# Designing a nanobody against CutA

The target is the divalent-cation tolerance protein CutA from Planctomycetota: MSDSPHVDTESEVVLVLSTFSDLATAETCAKHLVEHSNAACVQIDGPIRSVYQWKGDIQTDEEFRLLVKTSPESLDECVTALKQHHPYELPEIVVLHAHASAAYASWVTEQTSGRK

The starting nanobody, numbered sequentially along its chain: EVQLQASGGGLVQAGGSLRLSCAASGRTSRLNAMAWFRQAPGKEREFVTAISKKGDFSSYTDSVKGRFTISRDNAKNTVYLEMNSLKPEDTAVYYCATTEHPRFGFGRNEGIYDYWGQGTQVTVSS

Modelled complex:
């Protein structure tokens, strides 16, 4: 049994949010990020509704959200790969730094360390 | 400002192939993704496929995966749809469309597409 989890200020993970127009391209990108150790895990959620204005009209689109879990050390490479594997010319890429339980943060760091 | 001309439709027997073209002219520098939609008689227009600005990503509706291939030639501002193993259910008017939207220009929502071609009829006989 593991000890009770706790969060402290030195146990960081980085979350990267992005959205895709269809599940197939989202899945291809997610698999690439994990296979190349850019991310420890990528969650795909959806369909979601995206509401925005375009040329004076309110649009509603269906999208799929990626929630990417990576380490501070791998963030730059992760974002580069995400852009390269994204169909949009100007994709959403939003970065959140977070504290996490120590065991989880260690796992994320290990999965994205590039050790091979 | 931007005109789209779709061509290449026709009558073909089931199992046959056709190649559609869509040429863009006018102020094309802001154009991003290009897509094909189709409308069968008495039905709503539906998404078929889209291709990213650089041509490196494609999306397909499930019913055409493995049979249709979208491509583009940016030097000619033209997108192509190779249609193989055609079925009577593919009978429709095929419309090409494009958008200036930088974020949602790869979407299935008709509302983001700023410019539409006149369409080309594809008829697949059994």
């Amino acid at each position: 049994m593991s000890d009770s989890p706790h969060v402290d200020t030195e146990s960081e993970v980085v979350l990267v949010l992005s959205t895709f127009s269809d599940l197939a391209t989202a899945e291809t990108c997610a698999k690439h990020l994990v296979e190349h150790s850019n991310a420890a895990c990528v969650q795909i959620d959806g369909p979601i509704r995206s509401v925005y204005q375009w040329k004076g009209d309110i649009q509603t689109d269906e999208e799929f959200r990626l929630l990417v879990k990576t380490s501070p050390e791998s963030l730059d490479e992760c974002v580069t790969a995400l852009k390269q594997h994204h169909p949009y010319e100007l994709p959403e890429i939003v970065v959140l730094h977070a504290h996490a339980s120590a065991a989880y943060a260690s796992w994320v760091t290990e999965q994205t360390s590039g050790r091979k | 400002e931007v005109q789209l001309q779709a061509s290449g439709g026709g009558l073909v027997q089931a199992g046959g192939s056709l190649r559609l073209s869509c040429a863009a002219s006018g102020r094309t520098s802001r154009l991003n993704a290009m897509a094909w939609f189709r409308q069968a008689p008495g039905k709503e227009r539906e998404f078929v496929t889209a291709i990213s600005k650089k041509g490196d990503f494609s999306s397909y509706t499930d019913s055409v995966k493995g049979r249709f291939t979208i491509s583009r030639d940016n030097a000619k501002n033209t997108v192509y749809l190779e249609m193989n193993s055609l079925k009577p259910e593919d009978t429709a008017v095929y419309y090409c469309a494009t958008t200036e939207h930088p974020r949602f220009g790869f979407g299935r929502n008709e509302g983001i597409y700023d410019y539409w071609g006149q369409g080309t009829q594809v008829t697949v006989s059994s």

All structures and effects described here are computed, with each predicted complex judged at its binding interface.

Trial 1. With R103I+I112Y, the modelled interface deteriorates sharply. In the parent sequence, CDR3 residue Arg103 lies against the target's Leu90, and Ile112 against its Tyr52. The variant has no reliably predicted pose, so we cannot say what replaces these contacts, or whether the lost charge or the added ring is more to blame.

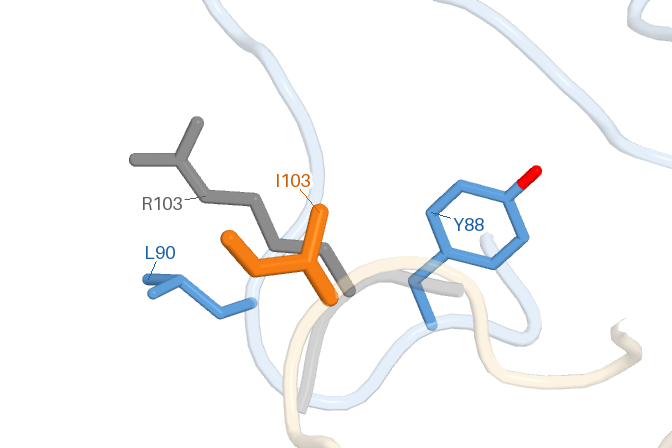
R103I beside target Tyr88 and Leu90, with the old side chain in gray, the new one in orange and the target's residues in blue. In every panel, a dashed line is a polar contact in that particular model; the discussion ignores those that don't recur across predictions.

Trial 2. H101V+D114M also makes the modelled interface much worse. The binder's His101 rests on target Tyr52 and Trp54, while its Asp114 hydrogen-bonds to Trp54 and forms a salt bridge with Lys55. No placement of the variant can be trusted, but neither new CDR3 side chain could supply that polar chemistry. The starting design remains the parent sequence.

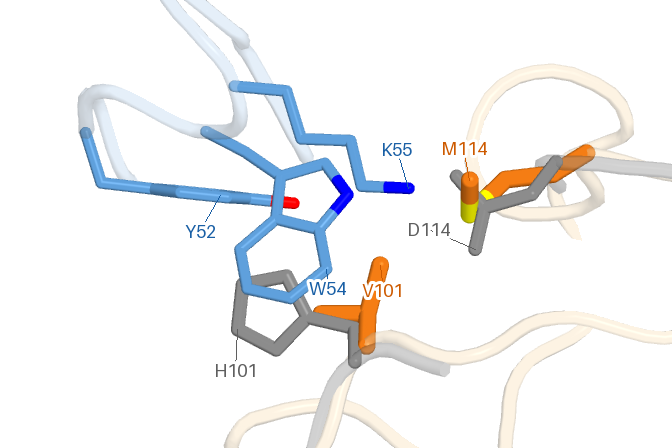
H101V and D114M with target Tyr52, Trp54 and Lys55.

Trial 3. S52D+P102K improves the modelled interface and becomes the parent sequence. In CDR2, Asp52 only grazes target Pro87, as the serine did. In CDR3, Lys102 keeps the proline's main-chain hydrogen bonds to target Glu89 and Leu90 and also packs against Glu89. That glutamate gains a hydrogen bond from the binder's Asn32, and its packing contact with the binder's Lys53 becomes a salt bridge. Better polar and positive surroundings for Glu89 are a plausible explanation, though neither substitution is tested alone.

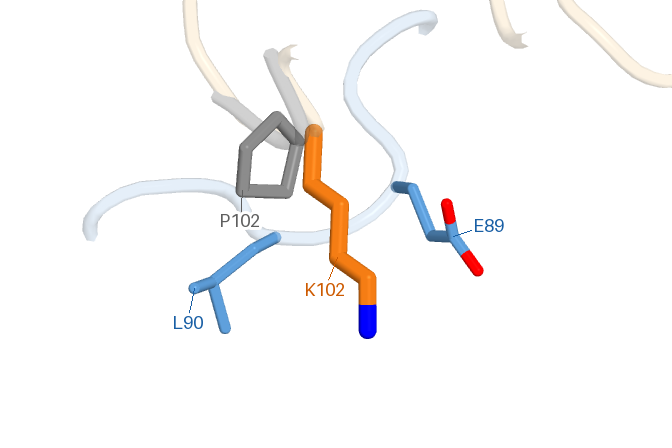
P102K next to target Glu89 and Leu90.

Trial 4. The modelled interface deteriorates with F57L+G111R. Leu57 in CDR2 still reaches target His85, His86 and Pro87, as the phenylalanine did, and Arg111, like the glycine, hardly engages the target. Elsewhere in CDR3, His101 and Phe106 pick up some packing, but Asn109 loses its hydrogen bond to target Gln59, and Ile112 loses both its packing on Tyr52 and a backbone hydrogen bond to Trp54. Replacing a flexible glycine may shift the loop, although the smaller side chain at 57 could also contribute.

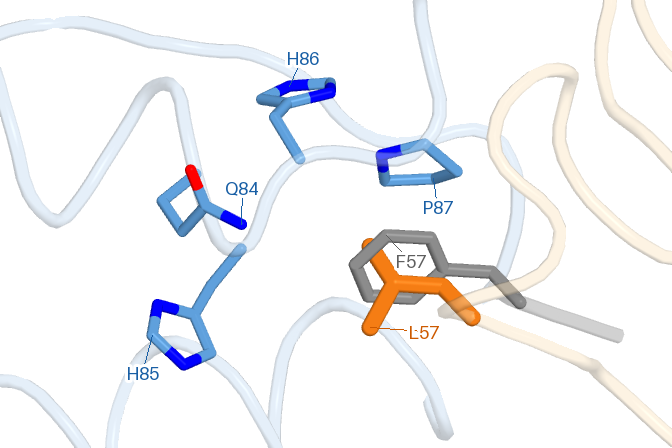
F57L with target Gln84, His85, His86 and Pro87.

Trial 5. T99I+N109I brings a large deterioration in the modelled interface. The binder's Thr99 only brushes target Trp54, whereas its Asn109 hydrogen-bonds to Gln59 and Asp61 on the target's strands. Isoleucine cannot make those side-chain bonds, which may matter, but the variant's pose is too uncertain to show it.

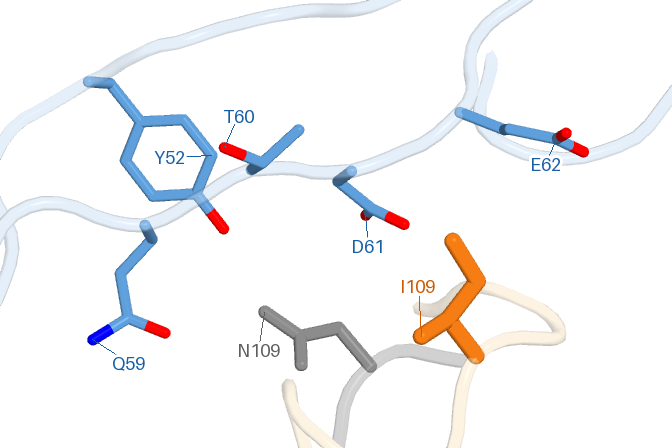
N109I among target Tyr52, Gln59, Thr60, Asp61 and Glu62.

Trial 6. On introducing F57W+D114G, the modelled interface deteriorates severely. Trp57 keeps the phenylalanine's contacts and extends to target Thr25 and Thr28. Gly114, however, has no stable contact with the target, giving up the aspartate's hydrogen bond to Trp54 and salt bridge to Lys55. The likeliest reading is that the extra aromatic surface cannot make up for this lost anchor.

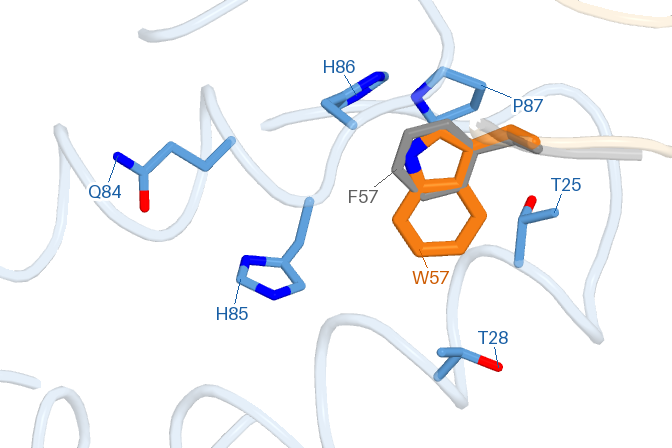
F57W with target Thr25, Thr28 and Gln84 through Pro87.

Trial 7. R103T+F106V leaves the modelled interface far poorer. In the current parent sequence, Arg103 hydrogen-bonds to target Thr19, pairs with Glu63 and Glu92, and packs on Tyr88, while the binder's Phe106 covers Pro87 and Tyr88. Both replacements are short and beta-branched, and probably lack the reach for these contacts. The prediction offers no dependable pose in which to check.

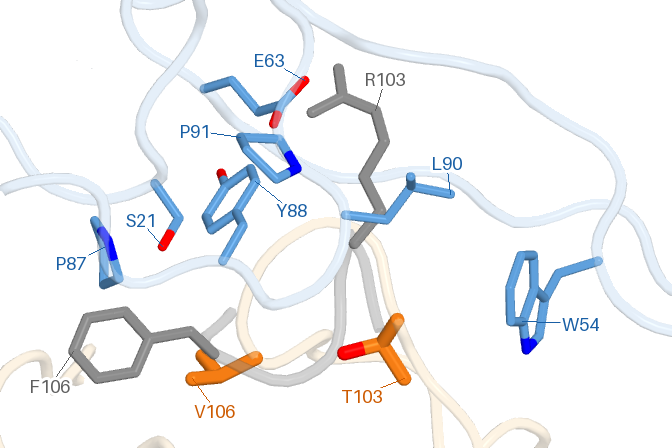
R103T and F106V with target Ser21, Trp54, Glu63, Pro87, Tyr88, Leu90 and Pro91.

Trial 8. With N32Y+D114F the modelled interface deteriorates. In CDR1, Tyr32 lies against target Glu89 without the asparagine's hydrogen bond, and the binder's Lys53 loses its salt bridge to the same residue. Phe114 likewise only packs on target Lys55, where the aspartate paired with that charge and bonded to Trp54. At both sites a ring touches a charged group without complementing it, which probably explains the loss.

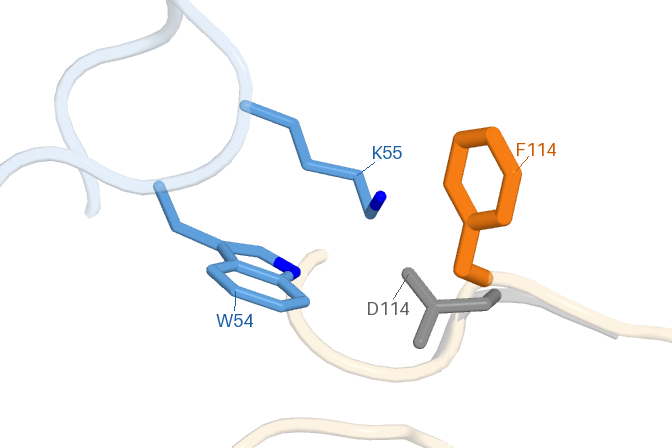
D114F beside target Trp54 and Lys55.

Trial 9. T99I+K102R causes the modelled interface to deteriorate greatly, leaving no credible pose. Arginine would preserve the charge of Lys102 near target Glu89, and the binder's Thr99 scarcely meets Trp54, so the contacts do not explain the result. T99I also appears in trial 5, which casts suspicion on it, perhaps through an effect on the base of CDR3, but does not isolate it.

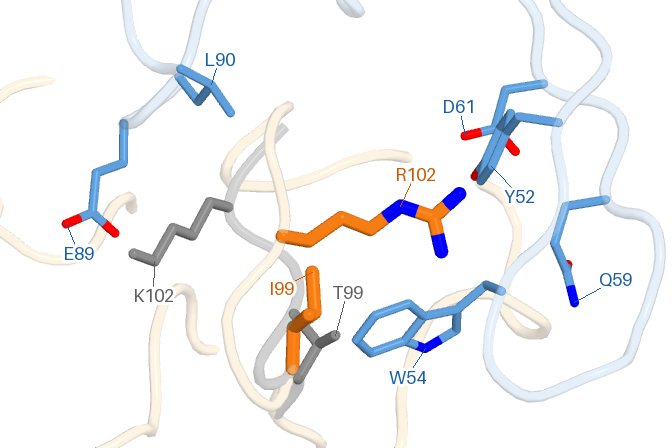
T99I and K102R laid onto the earlier design's pose, with target Tyr52, Trp54, Gln59, Asp61, Glu89 and Leu90.

Trial 10. The modelled interface improves with H101N+F106L, and both substitutions enter the parent sequence. Asn101 packs on target Trp54 just as the histidine did. Leu106 keeps the phenylalanine's contact with target Pro87 and gives up Tyr88, while the backbone at binder positions 105 and 106 now hydrogen-bonds to target Ser21. The smaller side chains may let the loop settle closer to that serine.

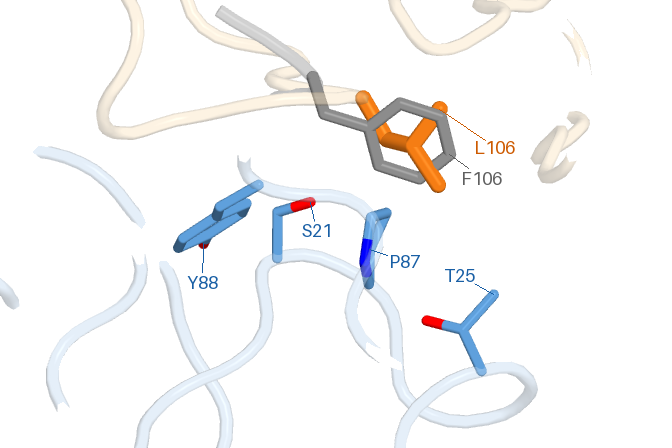
F106L with target Ser21, Thr25, Pro87 and Tyr88.

Trial 11. K102P+L106F restores the starting residues at both positions, and the modelled interface deteriorates. Pro102 retains the main-chain bonds to target Glu89 and Leu90 and packs on both. Phe106 keeps its backbone bond to target Ser21 and spreads over Thr25, Pro87 and Tyr88, and the binder's Ser59 gains a hydrogen bond to Asp22. Broader contact does not help here, perhaps because Gly105 loses its bond to Ser21 and the positive charge near Glu89 is removed.

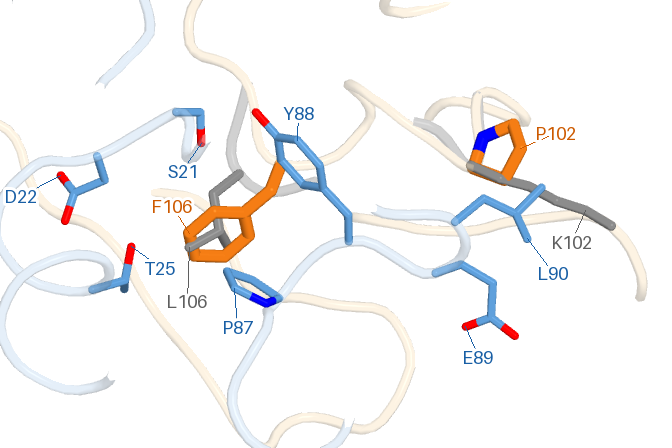
K102P and L106F with target Ser21, Asp22, Thr25 and Pro87 through Leu90.

Trial 12. Under N101I+N109L, the modelled interface deteriorates steeply. Ile101 still packs on target Trp54 and Leu109 on Asp61, but the hydrogen bonds from Asn109 to Gln59 and Asp61 are gone. A hydrocarbon against a carboxylate is likely a poor exchange. Position 101 may also dislike beta-branching, since valine there accompanied a large loss in trial 2.

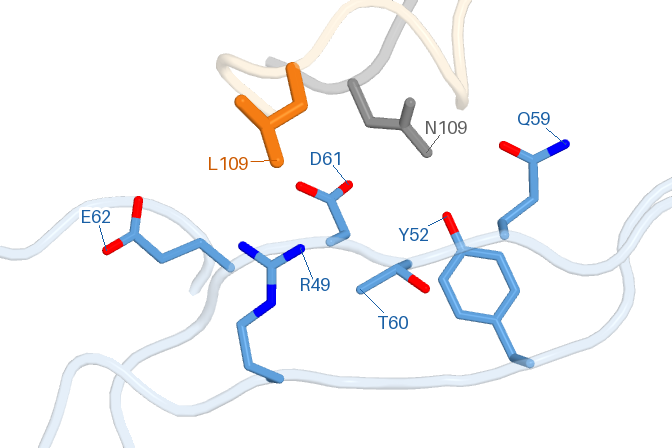
N109L with target Arg49, Tyr52 and Gln59 through Glu62.

Trial 13. D52F+R108T makes the modelled interface deteriorate heavily. The binder's Phe52 adds target Tyr88 to the aspartate's contact with Pro87, and its Lys54 finds new hydrogen bonds to the target backbone at Lys83, His86 and Tyr88. Against this, Thr108 makes no lasting contact where the arginine paired with target Asp22. The bonds from Asn32 and Lys53 to target Glu89, and from Gly105 to Ser21, also disappear. The ring may displace the neighbouring loops just as a charge pair is removed.

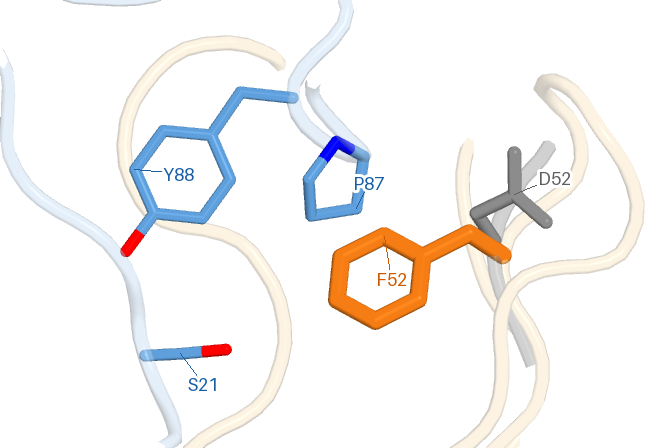
D52F beside target Ser21, Pro87 and Tyr88.

Trial 14. K102N+N109L gives a modelled interface that deteriorates. Asn102 reproduces the lysine's contacts with target Glu89 and Leu90, minus the charge, and Leu109 again packs on Asp61 without hydrogen bonds. The binder's Ile112 moves from target Tyr52 to Asp61 and loses its backbone bond to Trp54, and Glu100 stops packing on that tryptophan. The loss is smaller than in trial 12, which shares N109L, suggesting that N101I is less well tolerated than K102N.

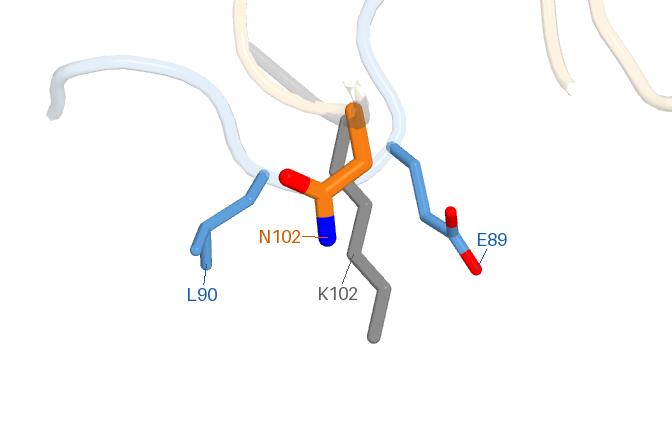
K102N next to target Glu89 and Leu90.

Trial 15. With F104R+G105A, the modelled interface improves, and this variant becomes the parent sequence. Phe104 lay on target Tyr52, Glu63 and Tyr88; Arg104 keeps the contacts with Tyr52 and Glu63 and forms salt bridges with Asp61 and Glu63. Its long chain and charged tip seem well matched to a tyrosine flanked by acids. Ala105 preserves the glycine's backbone bond to target Ser21 and adds packing on Pro87 and Tyr88, while Leu106 extends to Asp22 and Thr25. The binder's Ile112 shifts from Tyr52 to Asp61, and Asn109 loses its bonds to Gln59 and Asp61, so those bonds are apparently dispensable in this setting.

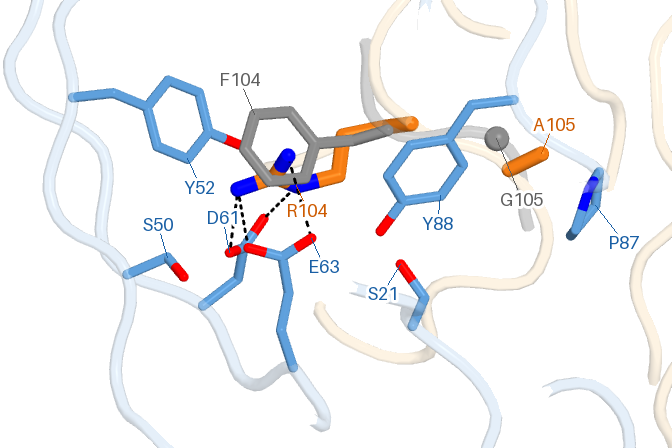
F104R and G105A with target Ser21, Ser50, Tyr52, Asp61, Glu63, Pro87 and Tyr88.

Trial 16. The modelled interface deteriorates when K102P+A105G is introduced. The backbone hydrogen bonds at both positions survive, and Pro102 adds packing on target Leu90. Gly105, however, lacks the methyl group that lay against target Pro87 and Tyr88, and the binder's Glu100 comes off Trp54. Arg104 remains and even gains packing on target Asp61, so the result points to a contribution from Ala105, Lys102 or both.

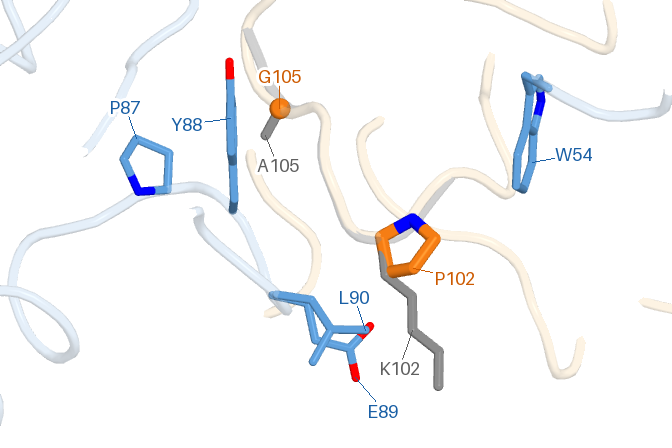
K102P and A105G with target Trp54 and Pro87 through Leu90.

Trial 17. L106K+I112N produces a large deterioration in the modelled interface. Lys106 still packs on target Pro87 and turns the leucine's contacts with Asp22 and Thr25 into a salt bridge and a hydrogen bond. Asn112 hydrogen-bonds to target Asp61, where the isoleucine packed. Yet the binder's Arg108 loses its own salt bridge to Asp22, Arg104 stops packing on Glu63, and Asn109 no longer packs on Asp61. The new polar groups appear to compete with existing partners while sacrificing nonpolar contact.

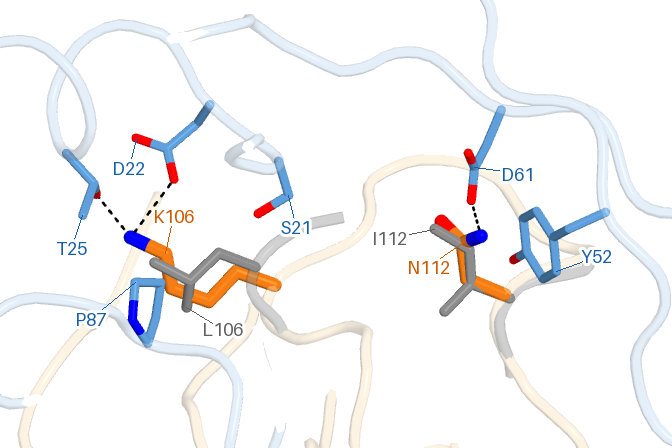
L106K and I112N with target Ser21, Asp22, Thr25, Tyr52, Asp61 and Pro87.

The best design is that of trial 15, which carries S52D+H101N+P102K+F104R+G105A+F106L. Its modelled interface is confidently predicted and greatly improved over the start.

Its sequence is: EVQLQASGGGLVQAGGSLRLSCAASGRTSRLNAMAWFRQAPGKEREFVTAIDKKGDFSSYTDSVKGRFTISRDNAKNTVYLEMNSLKPEDTAVYYCATTENKRRALGRNEGIYDYWGQGTQVTVSS

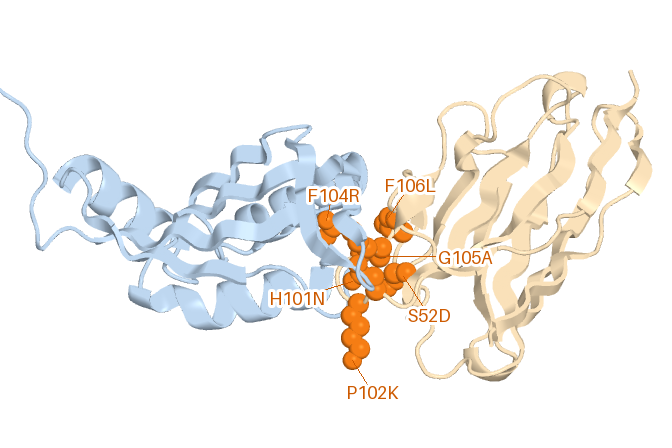
The whole final complex, with the target in pale blue, the binder in pale orange and the side chains that differ from the start as orange spheres.

The predictions favor a binder that answers CutA's exposed charges, mainly through CDR3. Arg104 pairs with target Asp61 and Glu63, Arg108 with Asp22, and Asp114 and Glu100 with Lys55 beside Trp54. Target Glu89 is best served by the binder's Asn32, Lys53 and Lys102, with the main chain at 102 bonding to Glu89 and Leu90 and Arg103 lying on Leu90. Around target Pro87, the models prefer modest side chains at binder positions 52, 105 and 106 (aspartate, alanine and leucine), with Phe57 covering His85 through Pro87 and the backbone at 105 reaching Ser21. They also favor asparagine at 101, against target Trp54, and asparagine at 109 and isoleucine at 112, both against Asp61.

The predictions argue against hydrophobic replacements at binder positions 99, 101 and 109, against removing the charge at 103, 108 or 114, and against adding rings or competing charges that displace established bonds. Because every trial changes a pair of residues, these preferences are firmer for the combinations than for any single position.